The target is a signal transduction protein from Methanosarcinales.

Target sequence: MNFTLDDTDNSLLTTGVAGLDVQLGGGIPAGTTLLVLAESGTGAEIFTKQFLYGGLENGEDGYYFSSDHSIPEIREDMKQFGWDVEKYEHTGKANFIDAYNSRFFNVLPSELRNKISAKDFLKQGMDPFNQLKSSLIQNHGTKYRMVIDSISYFLRAYDMNSVIEVIELMSSIGKLSGGLHLILAVKGLHDDLTINTMKHMADGVIELYVKDRASQIERGLVVRKMRGLIVPNRSISFDITPKGIELETTTRVL

Starting minibinder sequence: SFTNAEEIAMLKTLFQENPSIMMLQQRVVNAGVDEDDLDEADDNVIELAKIYAETGDLDSKAYKKQEKKYKKAVEKAYERKAAR

All structures and binding effects described here are inferred by computation, not observed in experiments.

The first design carries N4->D, and the binder is predicted to bind about as well as before. N4, in the binder's first helix, rests against target I116 and S117. Aspartate keeps the S117 contact and exchanges I116 for a hydrogen bond to the backbone of target A118. The trade appears even, and the starting design remains the parent sequence.

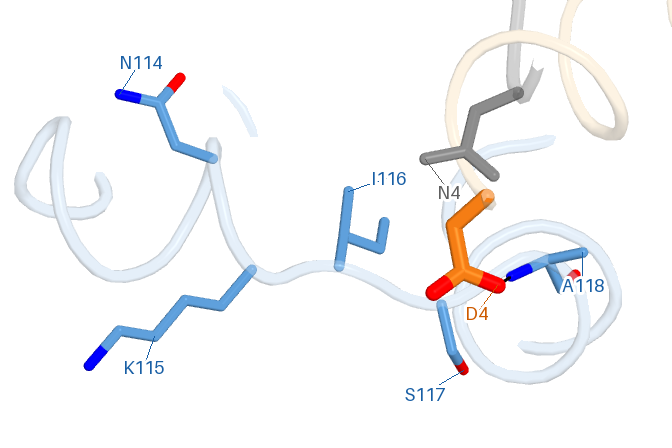
N4->D beside target I116, S117 and A118, with the old side chain in gray, the new one in orange and target residues in blue. These views use one predicted model apiece and draw its polar contacts as dashes; the discussion ignores those that don't recur across predictions.

For the P19->Q variant, the modelled interface binds worse. P19, in the binder's second helix, lies against target S134 and Q138; with glutamine, the binder cannot be placed reliably on the target. The compact, rigid proline ring may shape this stretch of helix in a way that a flexible side chain cannot. The mutation is dropped.

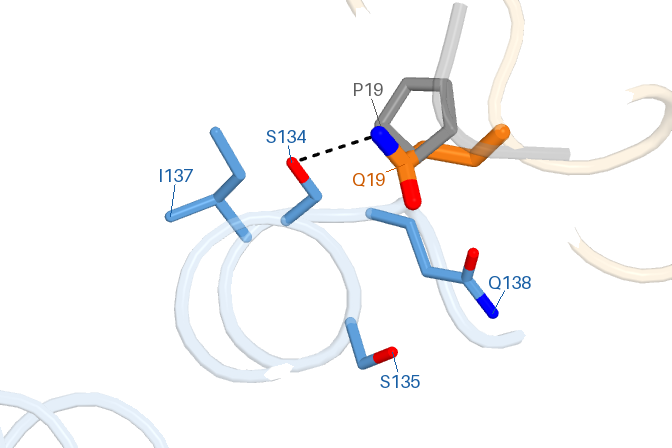
P19->Q near target S134 and Q138.

In the A31->L variant, the binder's predicted hold on the target is stronger. A31, also in the second helix, makes no consistent contact, whereas leucine reaches target E89 and H90. These residues are polar, but the glutamate's methylene groups and the face of the histidine ring offer surface that a leucine can cover, which probably explains the gain. This design becomes the parent sequence.

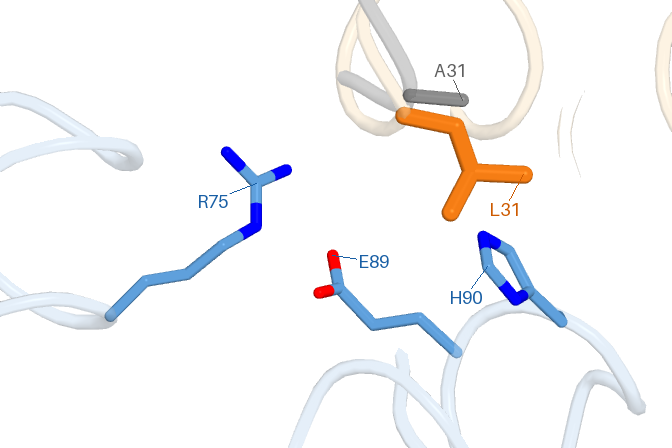
A31->L near target R75, E89 and H90.

With Q25->M, the binder ends up binding far worse in the prediction. Q25, in the second helix, leans on target L122. Methionine might seem a natural partner for leucine, yet the variant has no dependable binding arrangement. The contacts do not reveal why, and Q25 is kept.

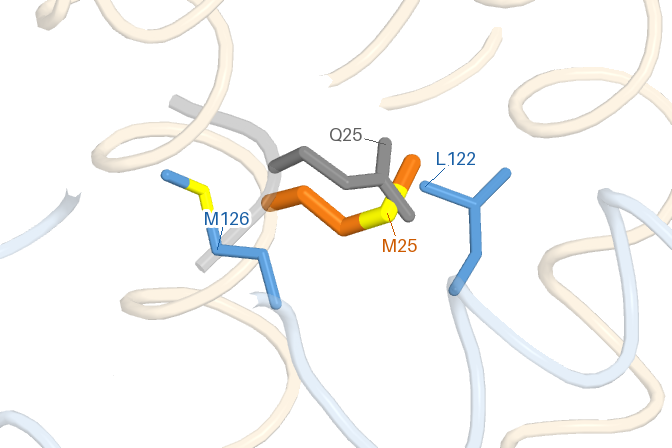
Q25->M near target L122 and M126.

For the variant combining P19->Q, R27->S and D39->W, the interface is expected to bind far worse. In the parent sequence, P19 touches target S134, R27 lies against target G92, and D39, in the third helix, forms a salt bridge with target K119. The variant's position on the target is too uncertain to assign new contacts. Serine lacks arginine's reach, tryptophan cannot form the salt bridge, and P19->Q is already unfavorable alone, so the blame cannot be apportioned. All three are discarded.

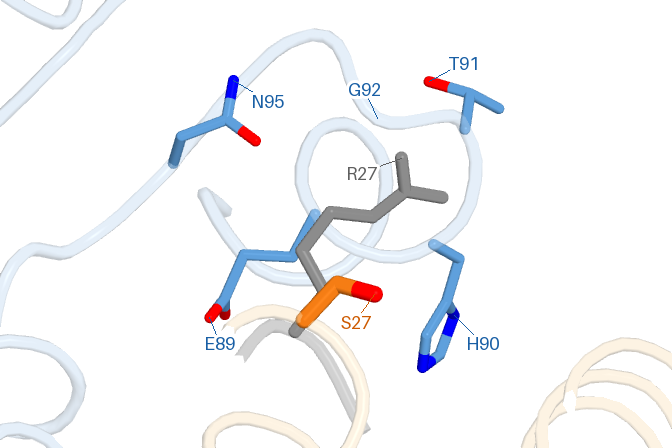
R27->S near target G92 and N95, with the variant superimposed on the earlier design's pose.

In the M22->I variant, the computed hold on the target is weaker. M22, in the second helix, contacts target Q131. Isoleucine keeps that contact and adds target M126, while binder L-shaped packing nearby is redistributed: binder M23 gains target I97 and binder Q26 loses M126. Branching next to the backbone may make isoleucine less adaptable here than methionine. The parent sequence stands.

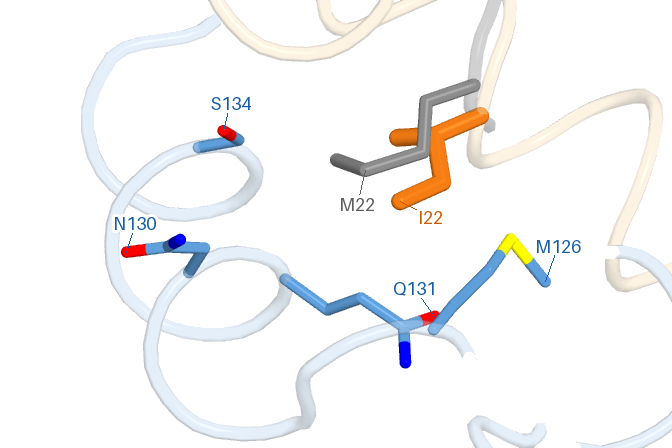
M22->I near target M126, Q131 and S134.

As for M23->I together with V29->M, the binder is predicted to bind worse. Both lie in the second helix. Residue 23 leaves the aromatic ring of target Y63 for S135. Residue 29 keeps target K123 and extends to L122, which binder Q25 no longer touches. Either shift could be costly, and neither mutation is retained.

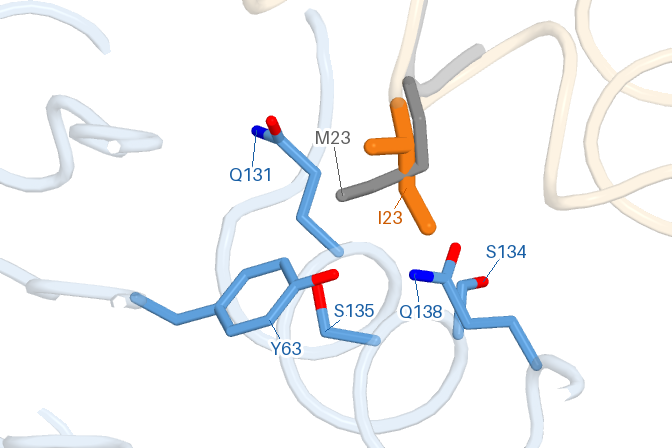
M23->I near target Y63 and S135.

N4->D returns, now on the parent sequence containing L31, and the modelled interface binds no differently. Aspartate again stays against target S117, gives up I116 and hydrogen-bonds to the A118 backbone. The exchange still seems to bring no net benefit, and it is not adopted.

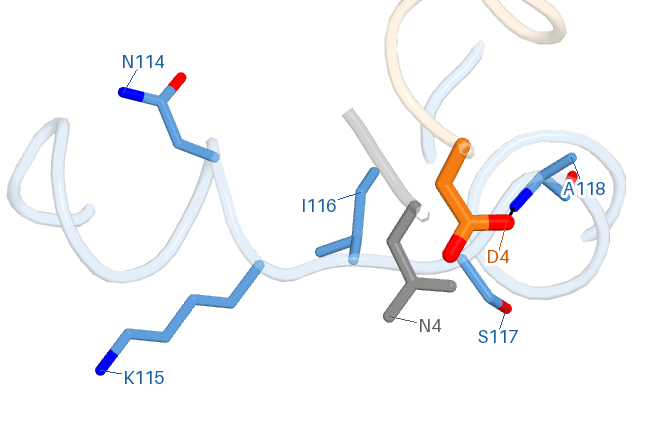
N4->D beside target I116, S117 and A118.

In the variant pairing N4->D with K12->E, the binder's predicted hold is stronger. D4 makes the same contacts as before, and residue 12, in the first helix, lies against target F121 as either lysine or glutamate. Elsewhere, binder M23 gains target I97 and binder Y78 gains target H90. Since N4->D alone makes little difference, K12->E appears to supply the improvement, possibly in concert with D4. Added negative charge may suit a target region bearing R113, K115 and K119, although no new salt bridge appears. Both mutations enter the parent sequence.

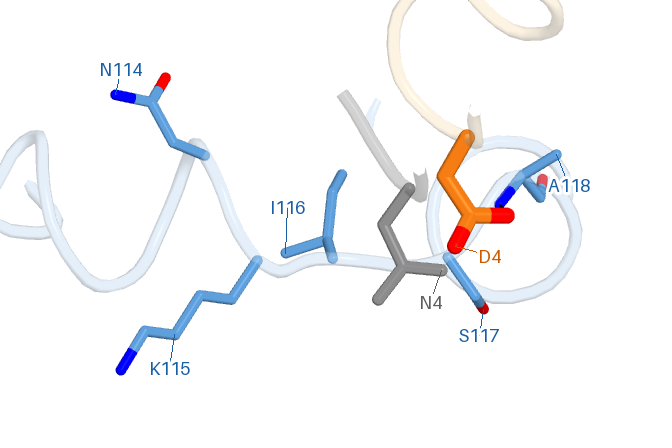
N4->D, from the design that also carries K12->E, near target S117 and A118.

With A5->Q, the binder is expected to bind about as well as before. A5, in the first helix, has no regular partner on the target. Glutamine rests against target N114 and hydrogen-bonds to the backbone of R113, N114 and I116. Such bonds may do little more than replace those to water, and the parent sequence is unchanged.

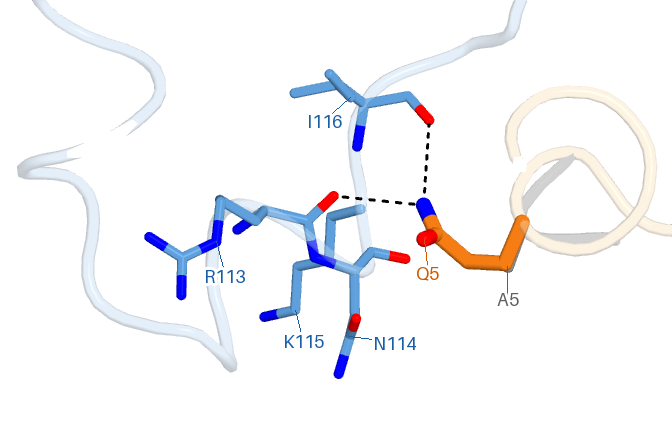
A5->Q near target R113, N114 and I116.

For the I8->F and V45->L variant, the computed interface binds far worse. I8, in the first helix, fits among target I116, A118 and F121. Phenylalanine keeps F121 but otherwise turns to target F105 and R113. Residue 45, in the third helix, still touches target L122. Meanwhile, binder D4 loses its hydrogen bond to A118, E12 loses F121, and I46 loses L122. The spread of these losses suggests that extra bulk at one or both positions unseats the helices. The pair is rejected.

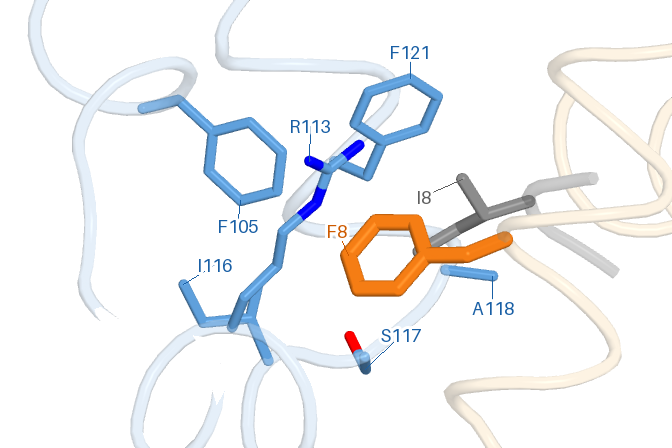
I8->F near target F105, R113, I116, A118 and F121.

In the P19->L and M22->I variant, the predicted hold on the target is far weaker. L19 retains target S134 and Q138 and adds I137. I22 keeps target Q131 and trades S134 for M126, while binder M23 loses target I97. The new hydrophobic contacts do not account for the decline. M22->I is unfavorable on an earlier parent sequence, and losing the proline may compound it. Neither is kept.

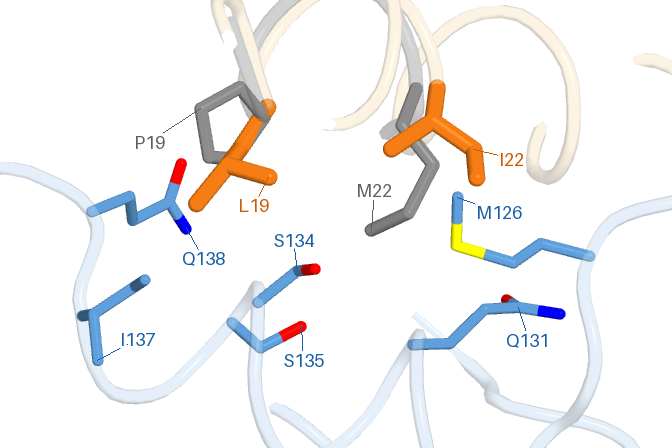
P19->L and M22->I near target M126, Q131, S134, I137 and Q138.

As for M23->L, the binder ends up binding better in the model. M23 touches Y63, N95 and I97 on the target's strands, whereas leucine touches only Y63, so wider contact is not the explanation. Leucine favors helices and is less flexible than methionine, and it may settle against the tyrosine at lower cost. The isoleucine tried earlier favors helices less and does not keep Y63. L23 joins the parent sequence.

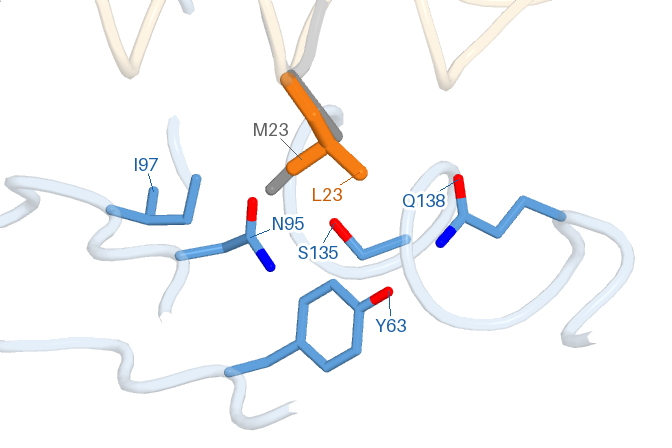
M23->L near target Y63, N95 and I97.

For the R27->E variant, the interface is predicted to bind far worse. Arginine lies against G92 in a target loop, while glutamate only grazes target E89 and N95. Binder P19 also loses target Q138, and L23 loses Y63. A shorter, negative side chain near E89 plausibly brings repulsion and disturbs the second helix. R27 stays.

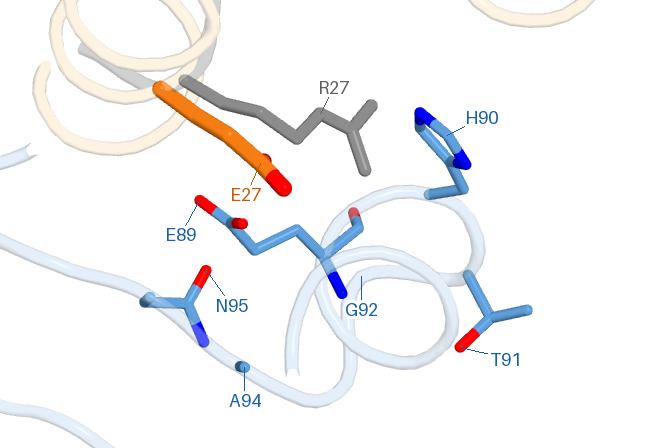
R27->E near target E89, G92 and N95.

In the D42->M variant, the binder's computed hold is essentially unchanged. D42, in the third helix, sits against target K119 and L122, and methionine adds K123. The extra nonpolar contact may be offset by the loss of a negative charge near these lysines. The mutation is not carried forward.

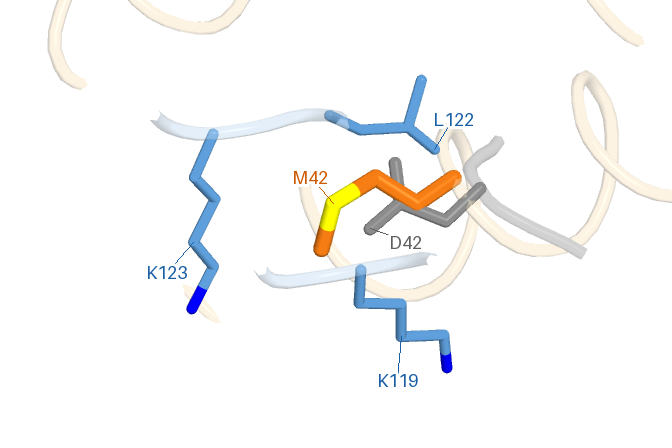
D42->M near target K119, L122 and K123.

With A5->Q, V29->M and Y78->L together, the binder is predicted to bind better. Q5 again touches target N114 and hydrogen-bonds to the backbone of R113, N114 and I116. M29 lies against target K123, as valine does, this time without reaching L122, and binder Q25 keeps its contact there. In the fourth helix, replacing Y78 with leucine leaves only a faint contact with target H90. Binder Q26 also gains a hydrogen bond to target Q131. No single mutation can be credited, particularly as A5->Q alone is neutral on an earlier parent sequence. All three are carried forward.

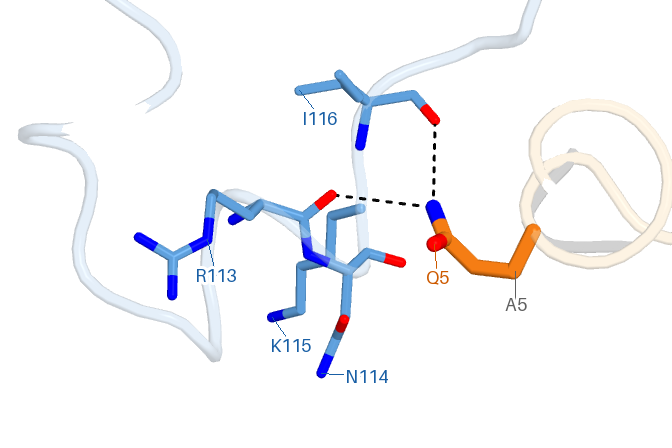
A5->Q near target R113, N114 and I116.

For the variant with D42->L, I46->L and K50->V, all in the third helix, the modelled interface binds no differently. L42 adds target K123 to K119 and L122, while L46 keeps target A118 but releases K119 and L122. Residue 50 makes no lasting contact in either form, and binder Q5 loses its hydrogen bond to the target R113 backbone. Gains and losses appear to cancel, and the parent sequence is retained.

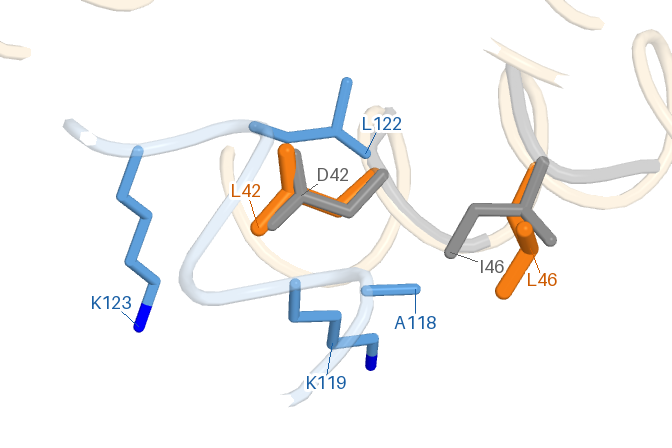
I46->L and D42->L near target A118, K119, L122 and K123.

The best design overall carries N4->D, A5->Q, K12->E, M23->L, V29->M, A31->L and Y78->L. It is predicted to bind far better than the starting design, through a confidently modelled interface.

Final sequence: SFTDQEEIAMLETLFQENPSIMLLQQRVMNLGVDEDDLDEADDNVIELAKIYAETGDLDSKAYKKQEKKYKKAVEKALERKAAR

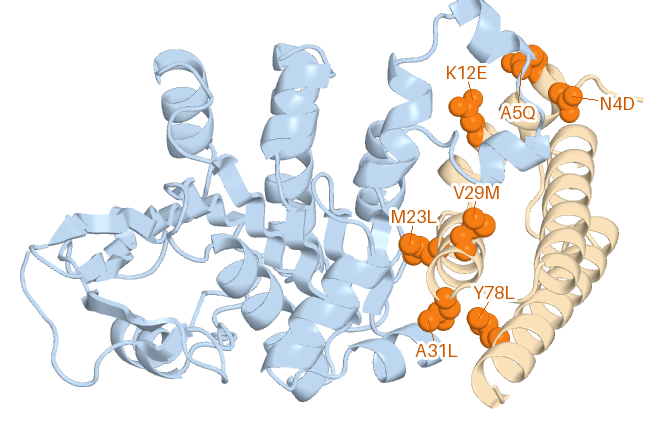
The final complex, with the target in pale blue, the binder in pale orange and side chains that differ from the start as orange spheres.

The predictions favor a binder that covers the target's A118, F121, L122 and M126 with closely fitted nonpolar side chains, supplied here by I8, L11, F15, V45 and I46. Acidic residues border this patch: binder D39 and D43 pair with target K119, and E12 is favored in the presence of D4. Binder D4 and Q5 hydrogen-bond to the target backbone, although neither improves predicted binding alone. Positions 5 and 42 tolerate some variation.

Along the binder's second helix, the predictions favor proline at 19 and methionine at 22 against target S134, leucine at 23 against target Y63, glutamine at 25 against target L122, arginine at 27 by target G92, and leucine at 31 over target E86, E89 and H90. Binder N30, never varied, hydrogen-bonds to target R75 and F96 through backbone groups. The changes to avoid, by these predictions, are glutamine at 19, isoleucine at 22, methionine at 25, glutamate at 27, and enlarging positions 8 and 45 together, and replacing the proline with leucine also looks risky. Fit and charge appear to matter more than how many target residues a side chain touches.